# Shaping a nanobody against beta-phosphoglucomutase

Target, bacterial beta-phosphoglucomutase: MTINKTGGETCRLRGVVFDLDGVLVVTDRYHYQAWKELADDLGLPFDSKINHQLRGVSREESLQRIYGSRPLPPPEEFKAQCDRKNERYKELIRQMDENDVLEGAAELLIQLRDAGVKSAVASSSKNAREVVERTGLHRYIDFVADGNSITRAKPDPQVFLVACEGIGCRPCECVGVEDAEAGVEAIRRAGMVAVGVGAQAKDADCWVQTVGDLSVDLLRRLVERLPENRKNC

Starting nanobody, numbered sequentially rather than by an antibody scheme: EVQLVESGGGLVQAGGSLRLSCAASGSISERLISRWYRQAPGKQRELVASILFNGSTGYVDSVKGRFTISRDNAENTLYLQMNSLKPEDTAVYYCWDLPLDPDAEDYWGQGTQVTVSS

Folding the sequences together gives this model.
Amino acid sequence: MTINKTGGETCRLRGVVFDLDGVLVVTDRYHYQAWKELADDLGLPFDSKINHQLRGVSREESLQRIYGSRPLPPPEEFKAQCDRKNERYKELIRQMDENDVLEGAAELLIQLRDAGVKSAVASSSKNAREVVERTGLHRYIDFVADGNSITRAKPDPQVFLVACEGIGCRPCECVGVEDAEAGVEAIRRAGMVAVGVGAQAKDADCWVQTVGDLSVDLLRRLVERLPENRKNC
Amino acid sequence: EVQLVESGGGLVQAGGSLRLSCAASGSISERLISRWYRQAPGKQRELVASILFNGSTGYVDSVKGRFTISRDNAENTLYLQMNSLKPEDTAVYYCWDLPLDPDAEDYWGQGTQVTVSS
Repeated sequence: MTINKTGGETCRLRGVVFDLDGVLVVTDRYHYQAWKELADDLGLPFDSKINHQLRGVSREESLQRIYGSRPLPPPEEFKAQCDRKNERYKELIRQMDENDVLEGAAELLIQLRDAGVKSAVASSSKNAREVVERTGLHRYIDFVADGNSITRAKPDPQVFLVACEGIGCRPCECVGVEDAEAGVEAIRRAGMVAVGVGAQAKDADCWVQTVGDLSVDLLRRLVERLPENRKNC
Repeated sequence: EVQLVESGGGLVQAGGSLRLSCAASGSISERLISRWYRQAPGKQRELVASILFNGSTGYVDSVKGRFTISRDNAENTLYLQMNSLKPEDTAVYYCWDLPLDPDAEDYWGQGTQVTVSS
């Protein structure tokens, strides 16, 4: 008669999908400067508290939040203001180099490559490819899912799912790494293990102070523990 | 059956120190992730400190520099050394443990009260 008990299949680590800003690189100061210059020219308030609320948000949604309850300009002018911020940001990031890479990030990417584990970027930024190139991380990154690749922002899982497909991995074989609550939620909804980095991402399956605290061995063990009811295979 | 048992809580004057311990009963031999949480009256439980199986540690800003999480592998015991205690540290402190064995569930302790008087 019946033993109908099964162990679930154990997934193995095959990919890691990283948010870019605050996980692999520091771009916050360039975003801040570009928004601050635009806001000052428009007579809109802008400070570090407002900028903090823009993490993981599209350029268009960011400008809406900067306006707050104030009337938005007509759609054509709104787009021109977004374009103006973007052109300034693109100018500012031309000065980026390997010194903008977070401590331990390049080392982790090298360990992943040496272990045969694929790496991808999942970023809301439409400029993510240039940042990856300017910082030298393109040598280790197998795929970039960026703001040009998506129609729905975090906490929607879309950008992480696009990244997993881009590296040829099932979400249940992947770890997502994020520094923001909305990103952690997006990873979980994608059916991936969620790793949080830093103060704003403590509610993840695993939390670390800095990306340099991660290792291939840790990530493998986390994927092995992904609950069956969260797998997206 | 595994149980986590906290000890070392109590009443202490501001500026003082306490050392909390969390011992596993049963057969847990290795831990993948261990954490201390705390819950003040009327507040949600919050993360305090975390330690990974490779020894890497993390702390929330309000305790960084004052609290130290550590593990004694021989005794299978997690510690929280709390120095320069403030009245704001008053809470029930809980340990949490995620075993290395992927088939094992996570465990919570029952909590130990820490009260810091001014």

None of these binders has been made or tested, so all structures and binding effects are computed predictions.

## 1. p.Ser56Lys

Ser56, in the binder's CDR2, rests against target Asp213. Replacing it with lysine is predicted to boost binding. Lys56 forms a salt bridge with Asp213, and pairing opposite charges probably offers more than the small, neutral serine can. This variant becomes the running best.

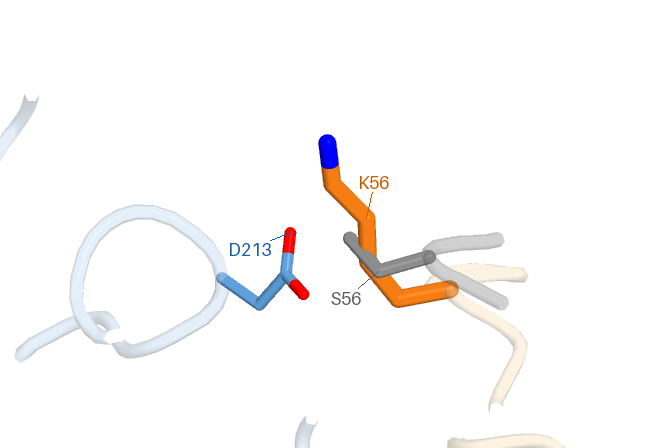
The p.Ser56Lys site beside target Asp213, with the old side chain gray, the new one orange and the target blue. Only one of the repeated predictions is pictured each time, with dashes for its possible hydrogen bonds; the discussion ignores those that don't recur across predictions.

## 2. p.Leu100Phe

In CDR3, binder Leu100 lies against target Arg221. With phenylalanine here, predicted binding is weaker, so leucine stays. The ring still meets Arg221, but binder Phe53 loses its contact with target Asp217, suggesting that the extra bulk shifts the neighbouring packing.

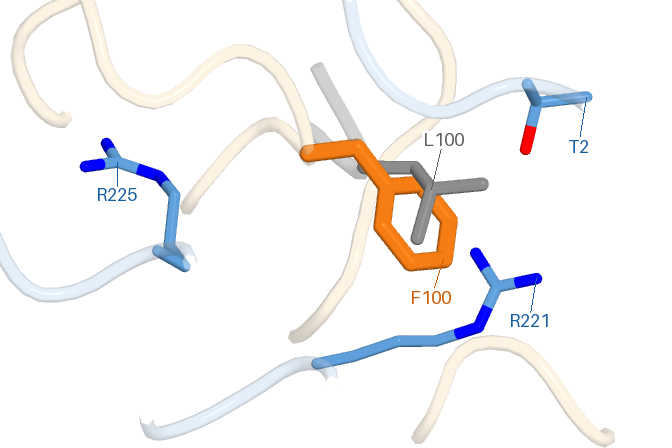
The p.Leu100Phe site with target Thr2, Arg221 and Arg225.

## 3. p.Ala104Leu

Binder Ala104, also in CDR3, hydrogen-bonds through its backbone to target Arg225. Leucine leaves predicted binding about the same and is not adopted. That bond survives, although the one from binder Asp101 to Arg225 is lost. The larger side chain apparently finds nothing to grip.

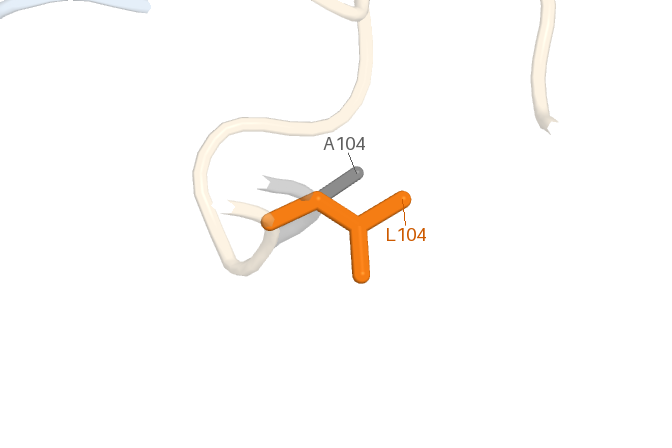
The p.Ala104Leu site, with no target residue near enough to draw.

## 4. p.Ser50Trp

Ser50 in the binder's CDR2 only grazes target Trp207. With tryptophan in its place, the modelled interface deteriorates sharply, and the mutation is dropped. The variant has no reliable bound arrangement from which to read contacts. A plausible explanation is that the large indole ring cannot fit where serine sits.

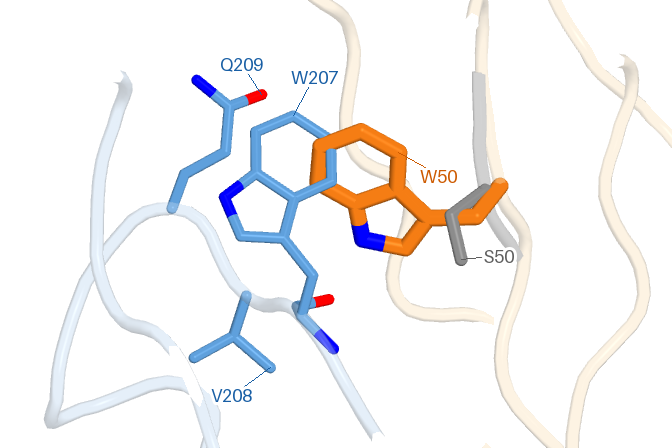
The p.Ser50Trp variant laid onto the earlier design's pose, with target Trp207, Val208 and Gln209.

## 5. p.Phe53Leu

The ring of binder Phe53, in CDR2, contacts target Asp217, Leu218 and Arg221. The leucine variant is expected to bind about as well as the running best, which is retained. Leu53 makes no lasting target contact, but binder Asn54 gains a hydrogen bond to the backbone of target Asp213, and binder Lys56 settles against that same residue. These gains may offset the missing ring.

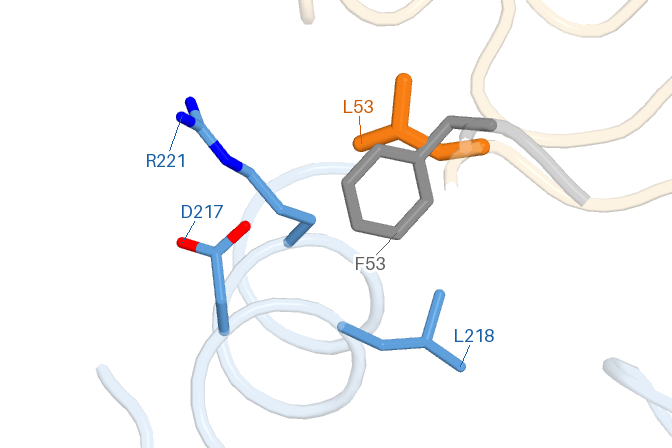
The p.Phe53Leu site with target Asp217, Leu218 and Arg221.

## 6. p.Pro99Ala

Binder Pro99 in CDR3 makes a backbone hydrogen bond to target Arg225. Alanine is predicted to diminish binding greatly, so proline stays. The variant cannot be placed on the target with confidence. Since alanine offers the same backbone carbonyl, proline's value probably lies in its ring, which restricts the loop's shape.

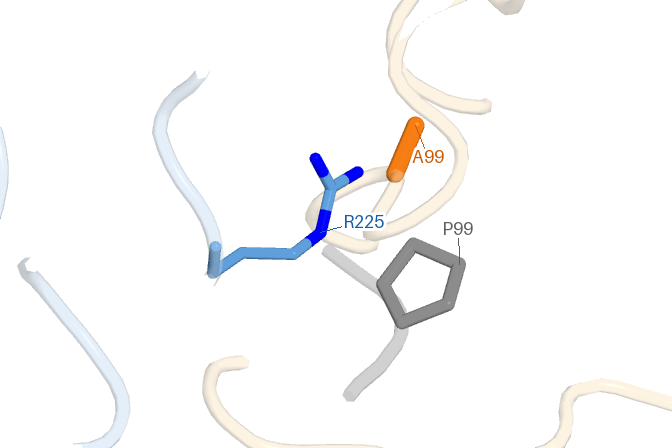
The p.Pro99Ala variant laid onto the earlier design's pose, with target Arg225.

## 7. p.Leu98Trp

Leu98 of the binder's CDR3 leans on target Arg225. Tryptophan is expected to hurt binding and is not kept. It touches Arg225 and also reaches target Leu222, while binder Phe53 parts from target Asp217. Accommodating the ring may cost more elsewhere than the added contact repays.

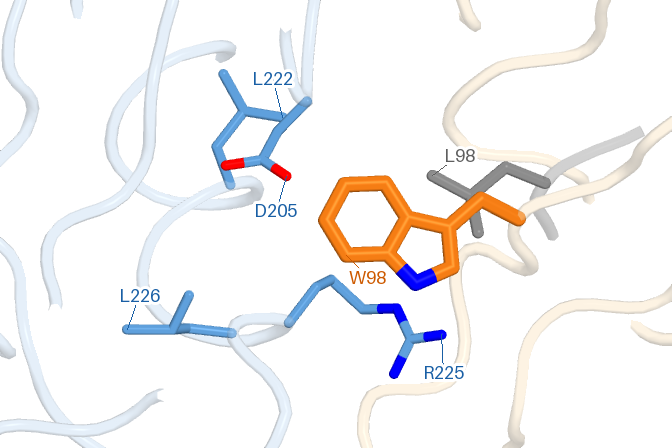
The p.Leu98Trp site with target Asp205, Leu222, Arg225 and Leu226.

## 8. p.Ala104Ser

This mutation adds a hydroxyl to binder Ala104, the CDR3 residue whose backbone bonds to target Arg225. Predicted binding is essentially unchanged, and alanine remains. Serine preserves the bond, as leucine does, which suggests that the main chain matters more here than the side chain.

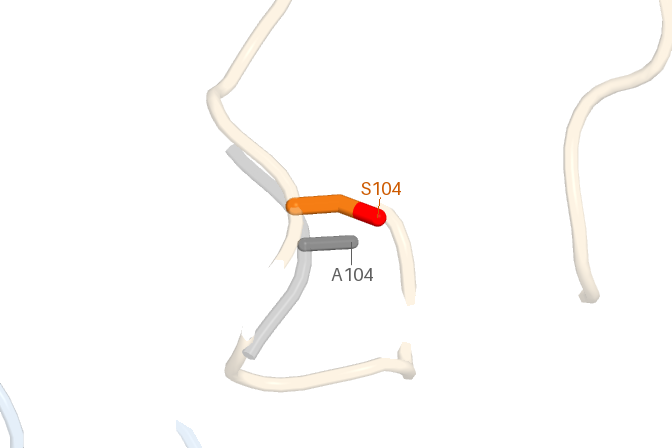
The p.Ala104Ser site, with no target residue within drawing range.

## 9. p.Glu105Gly

Binder Glu105, in CDR3, makes only glancing contact with target Arg225. The glycine variant is expected to be a stronger binder and becomes the running best, carrying Lys56 with it. Gly105 is just as marginal a neighbour of Arg225, so the contacts do not explain the gain. Glycine's backbone freedom might let the loop settle more comfortably.

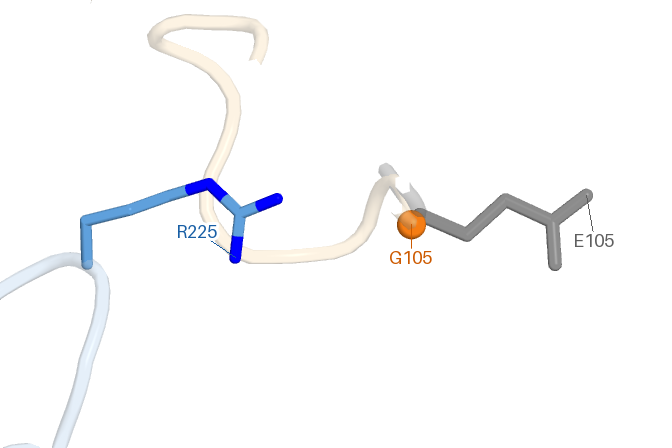
The p.Glu105Gly site with target Arg225.

## 10. p.Leu100Phe

With Gly105 now in CDR3, phenylalanine again replaces binder Leu100, which still lies against target Arg221. The modelled interface deteriorates, and leucine is retained. Phe100 keeps the Arg221 contact, and this time nothing is lost elsewhere. The earlier loss at binder Phe53 therefore cannot explain both results; the flat ring may simply fit less well than leucine.

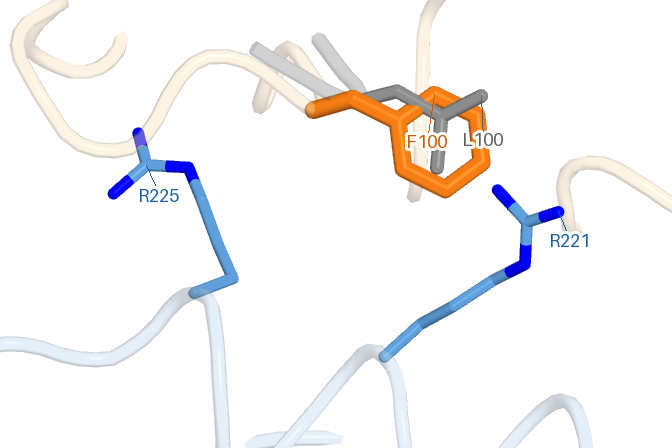
The p.Leu100Phe site with target Arg221 and Arg225.

## 11. p.Gly58Ala

Gly58 in the binder's CDR2 just brushes target Trp207 and Gln209. With alanine, the modelled interface improves. Ala58 nestles against target Trp207, Val208 and Gln209, and binder Lys56 gains packing against target Asp213. The added methyl group probably fills a small gap beside the target's strand. Ala58 joins Lys56 and Gly105 in the running best.

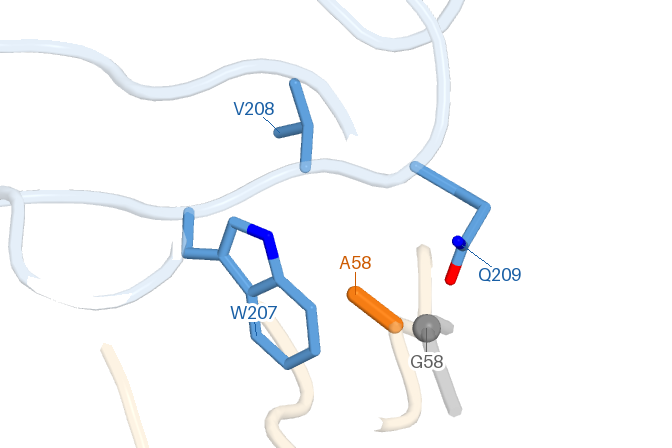
The p.Gly58Ala site with target Trp207, Val208 and Gln209.

## 12. p.Leu32Glu

Binder Leu32, in CDR1, sits against Arg221, Leu222 and Arg225 on a target helix. Predicted binding is far weaker with glutamate, which is discarded. Glu32 forms a salt bridge with Arg221 and touches target Leu218, but gives up Leu222 and Arg225. Binder Arg35 also loses its hydrogen bond to the backbone of target Ala204, and binder Leu52 separates from target Cys206 and Leu218. The charge pair seems a poor trade for nonpolar packing.

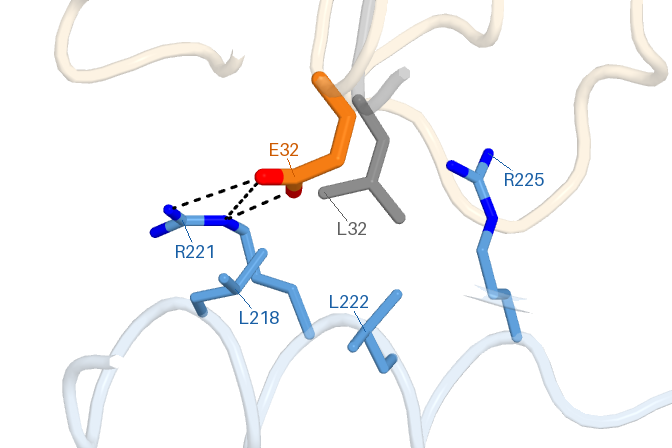
The p.Leu32Glu site with target Leu218, Arg221, Leu222 and Arg225.

## 13. p.Leu32Arg

Arginine now replaces the same CDR1 leucine, which contacts target Arg221, Leu222 and Arg225. This is expected to hurt binding severely, so Leu32 stays. No dependable bound structure emerges. Repulsion from the target's arginines may contribute, but since both charges fare badly, the likelier common cause is the loss of a well-fitting hydrophobic side chain.

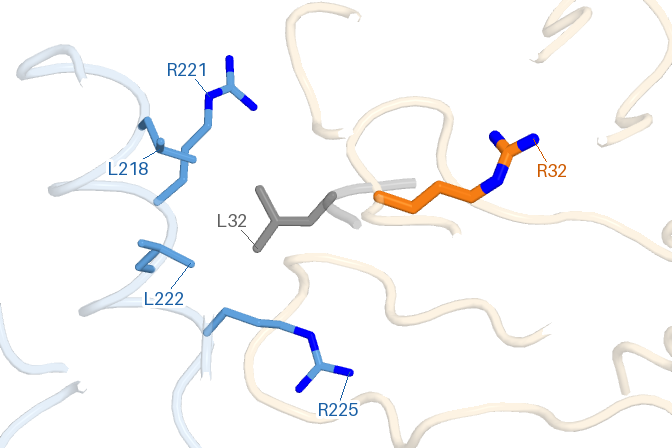
The p.Leu32Arg variant laid onto the earlier design's pose, with target Leu218, Arg221, Leu222 and Arg225.

## 14. p.Ala104Leu

Leucine returns to CDR3, now in a binder carrying Ala58 and Gly105, where the Ala104 backbone still bonds to target Arg225. Predicted binding holds steady, and the running best stands. As before, Leu104 keeps its bond while binder Asp101 loses its own to Arg225. Extra bulk seems to offer nothing in either background.

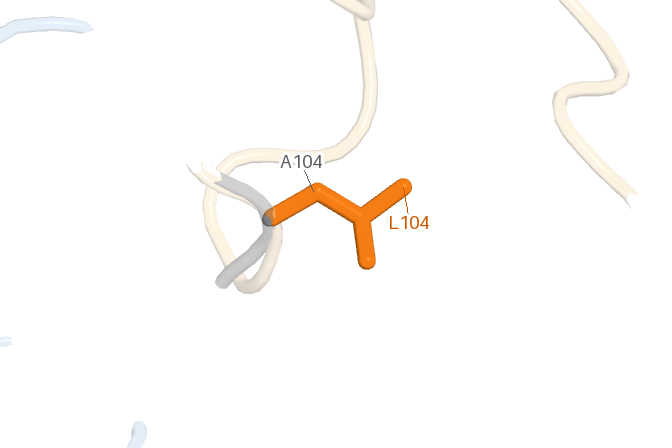
The p.Ala104Leu site, with no target residue close enough to show.

## 15. p.Asp103Asn

Binder Asp103 lies in CDR3 without a persistent partner on the target. Its neutral counterpart, asparagine, makes no appreciable difference to predicted binding and is not carried forward. Asn103 finds no partner either, so the charge here appears unimportant.

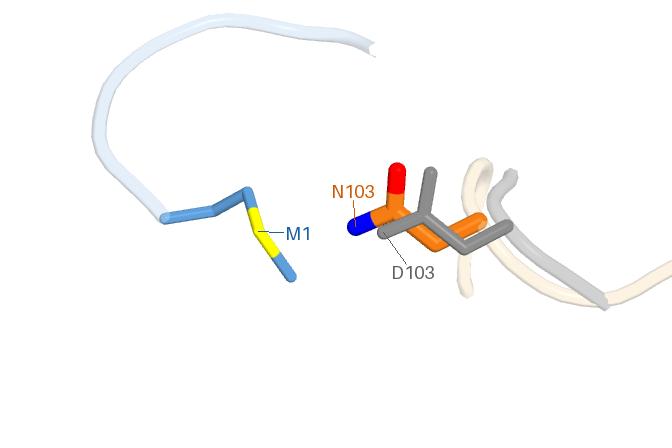
The p.Asp103Asn site with target Met1.

## 16. p.Glu30Asp

Glu30 in the binder's CDR1 has no stable contact with the target. Shortening it to aspartate is expected neither to help nor to hurt, and glutamate stays. Asp30 likewise remains unengaged. Binder Arg35 loses its hydrogen bond to the backbone of target Ala204, apparently at little cost.

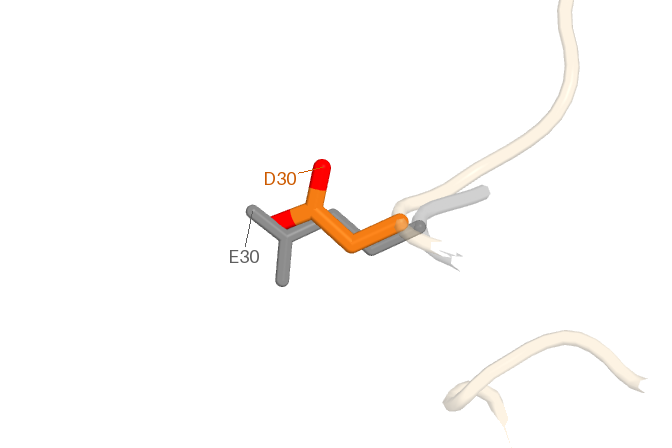
The p.Glu30Asp site, with no target residue near enough to appear.

## The resulting design

The overall best carries p.Ser56Lys/p.Gly58Ala/p.Glu105Gly: EVQLVESGGGLVQAGGSLRLSCAASGSISERLISRWYRQAPGKQRELVASILFNGKTAYVDSVKGRFTISRDNAENTLYLQMNSLKPEDTAVYYCWDLPLDPDAGDYWGQGTQVTVSS

Its interface is confidently modelled, and its predicted binding is far stronger than that of the starting nanobody.

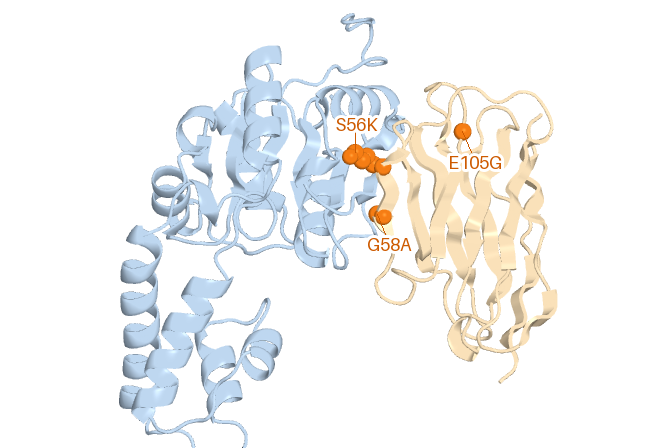
The whole final complex, with the target pale blue, the binder pale orange and the side chains that differ from the start as orange spheres.

## What this target wants from a binder

Along the target helix bearing Arg221 and Arg225, the predictions favour leucine at binder positions 32, 98 and 100. They disfavour either charge at 32 and the bulkier aromatics tried at 98 and 100. Target Arg225 is held by the backbones of binder Pro99, Asp101 and Ala104, and the proline appears especially worth preserving.

Around target Trp207 to Gln209, the predictions favour small binder side chains: alanine over glycine at 58, and serine far over tryptophan at 50. They also favour lysine at binder position 56, opposite target Asp213. Binder Ile33, Arg35, Leu47, Leu52, Tyr59 and Val60 supply further modelled contacts, though no variant probes them.

Glycine is preferred to glutamate at binder position 105 for reasons that remain unclear, while the mutations tried at 30, 53, 103 and 104 make little predicted difference. Overall, the predictions favour modest additions that fill a gap or pair a charge while leaving the leucine packing intact.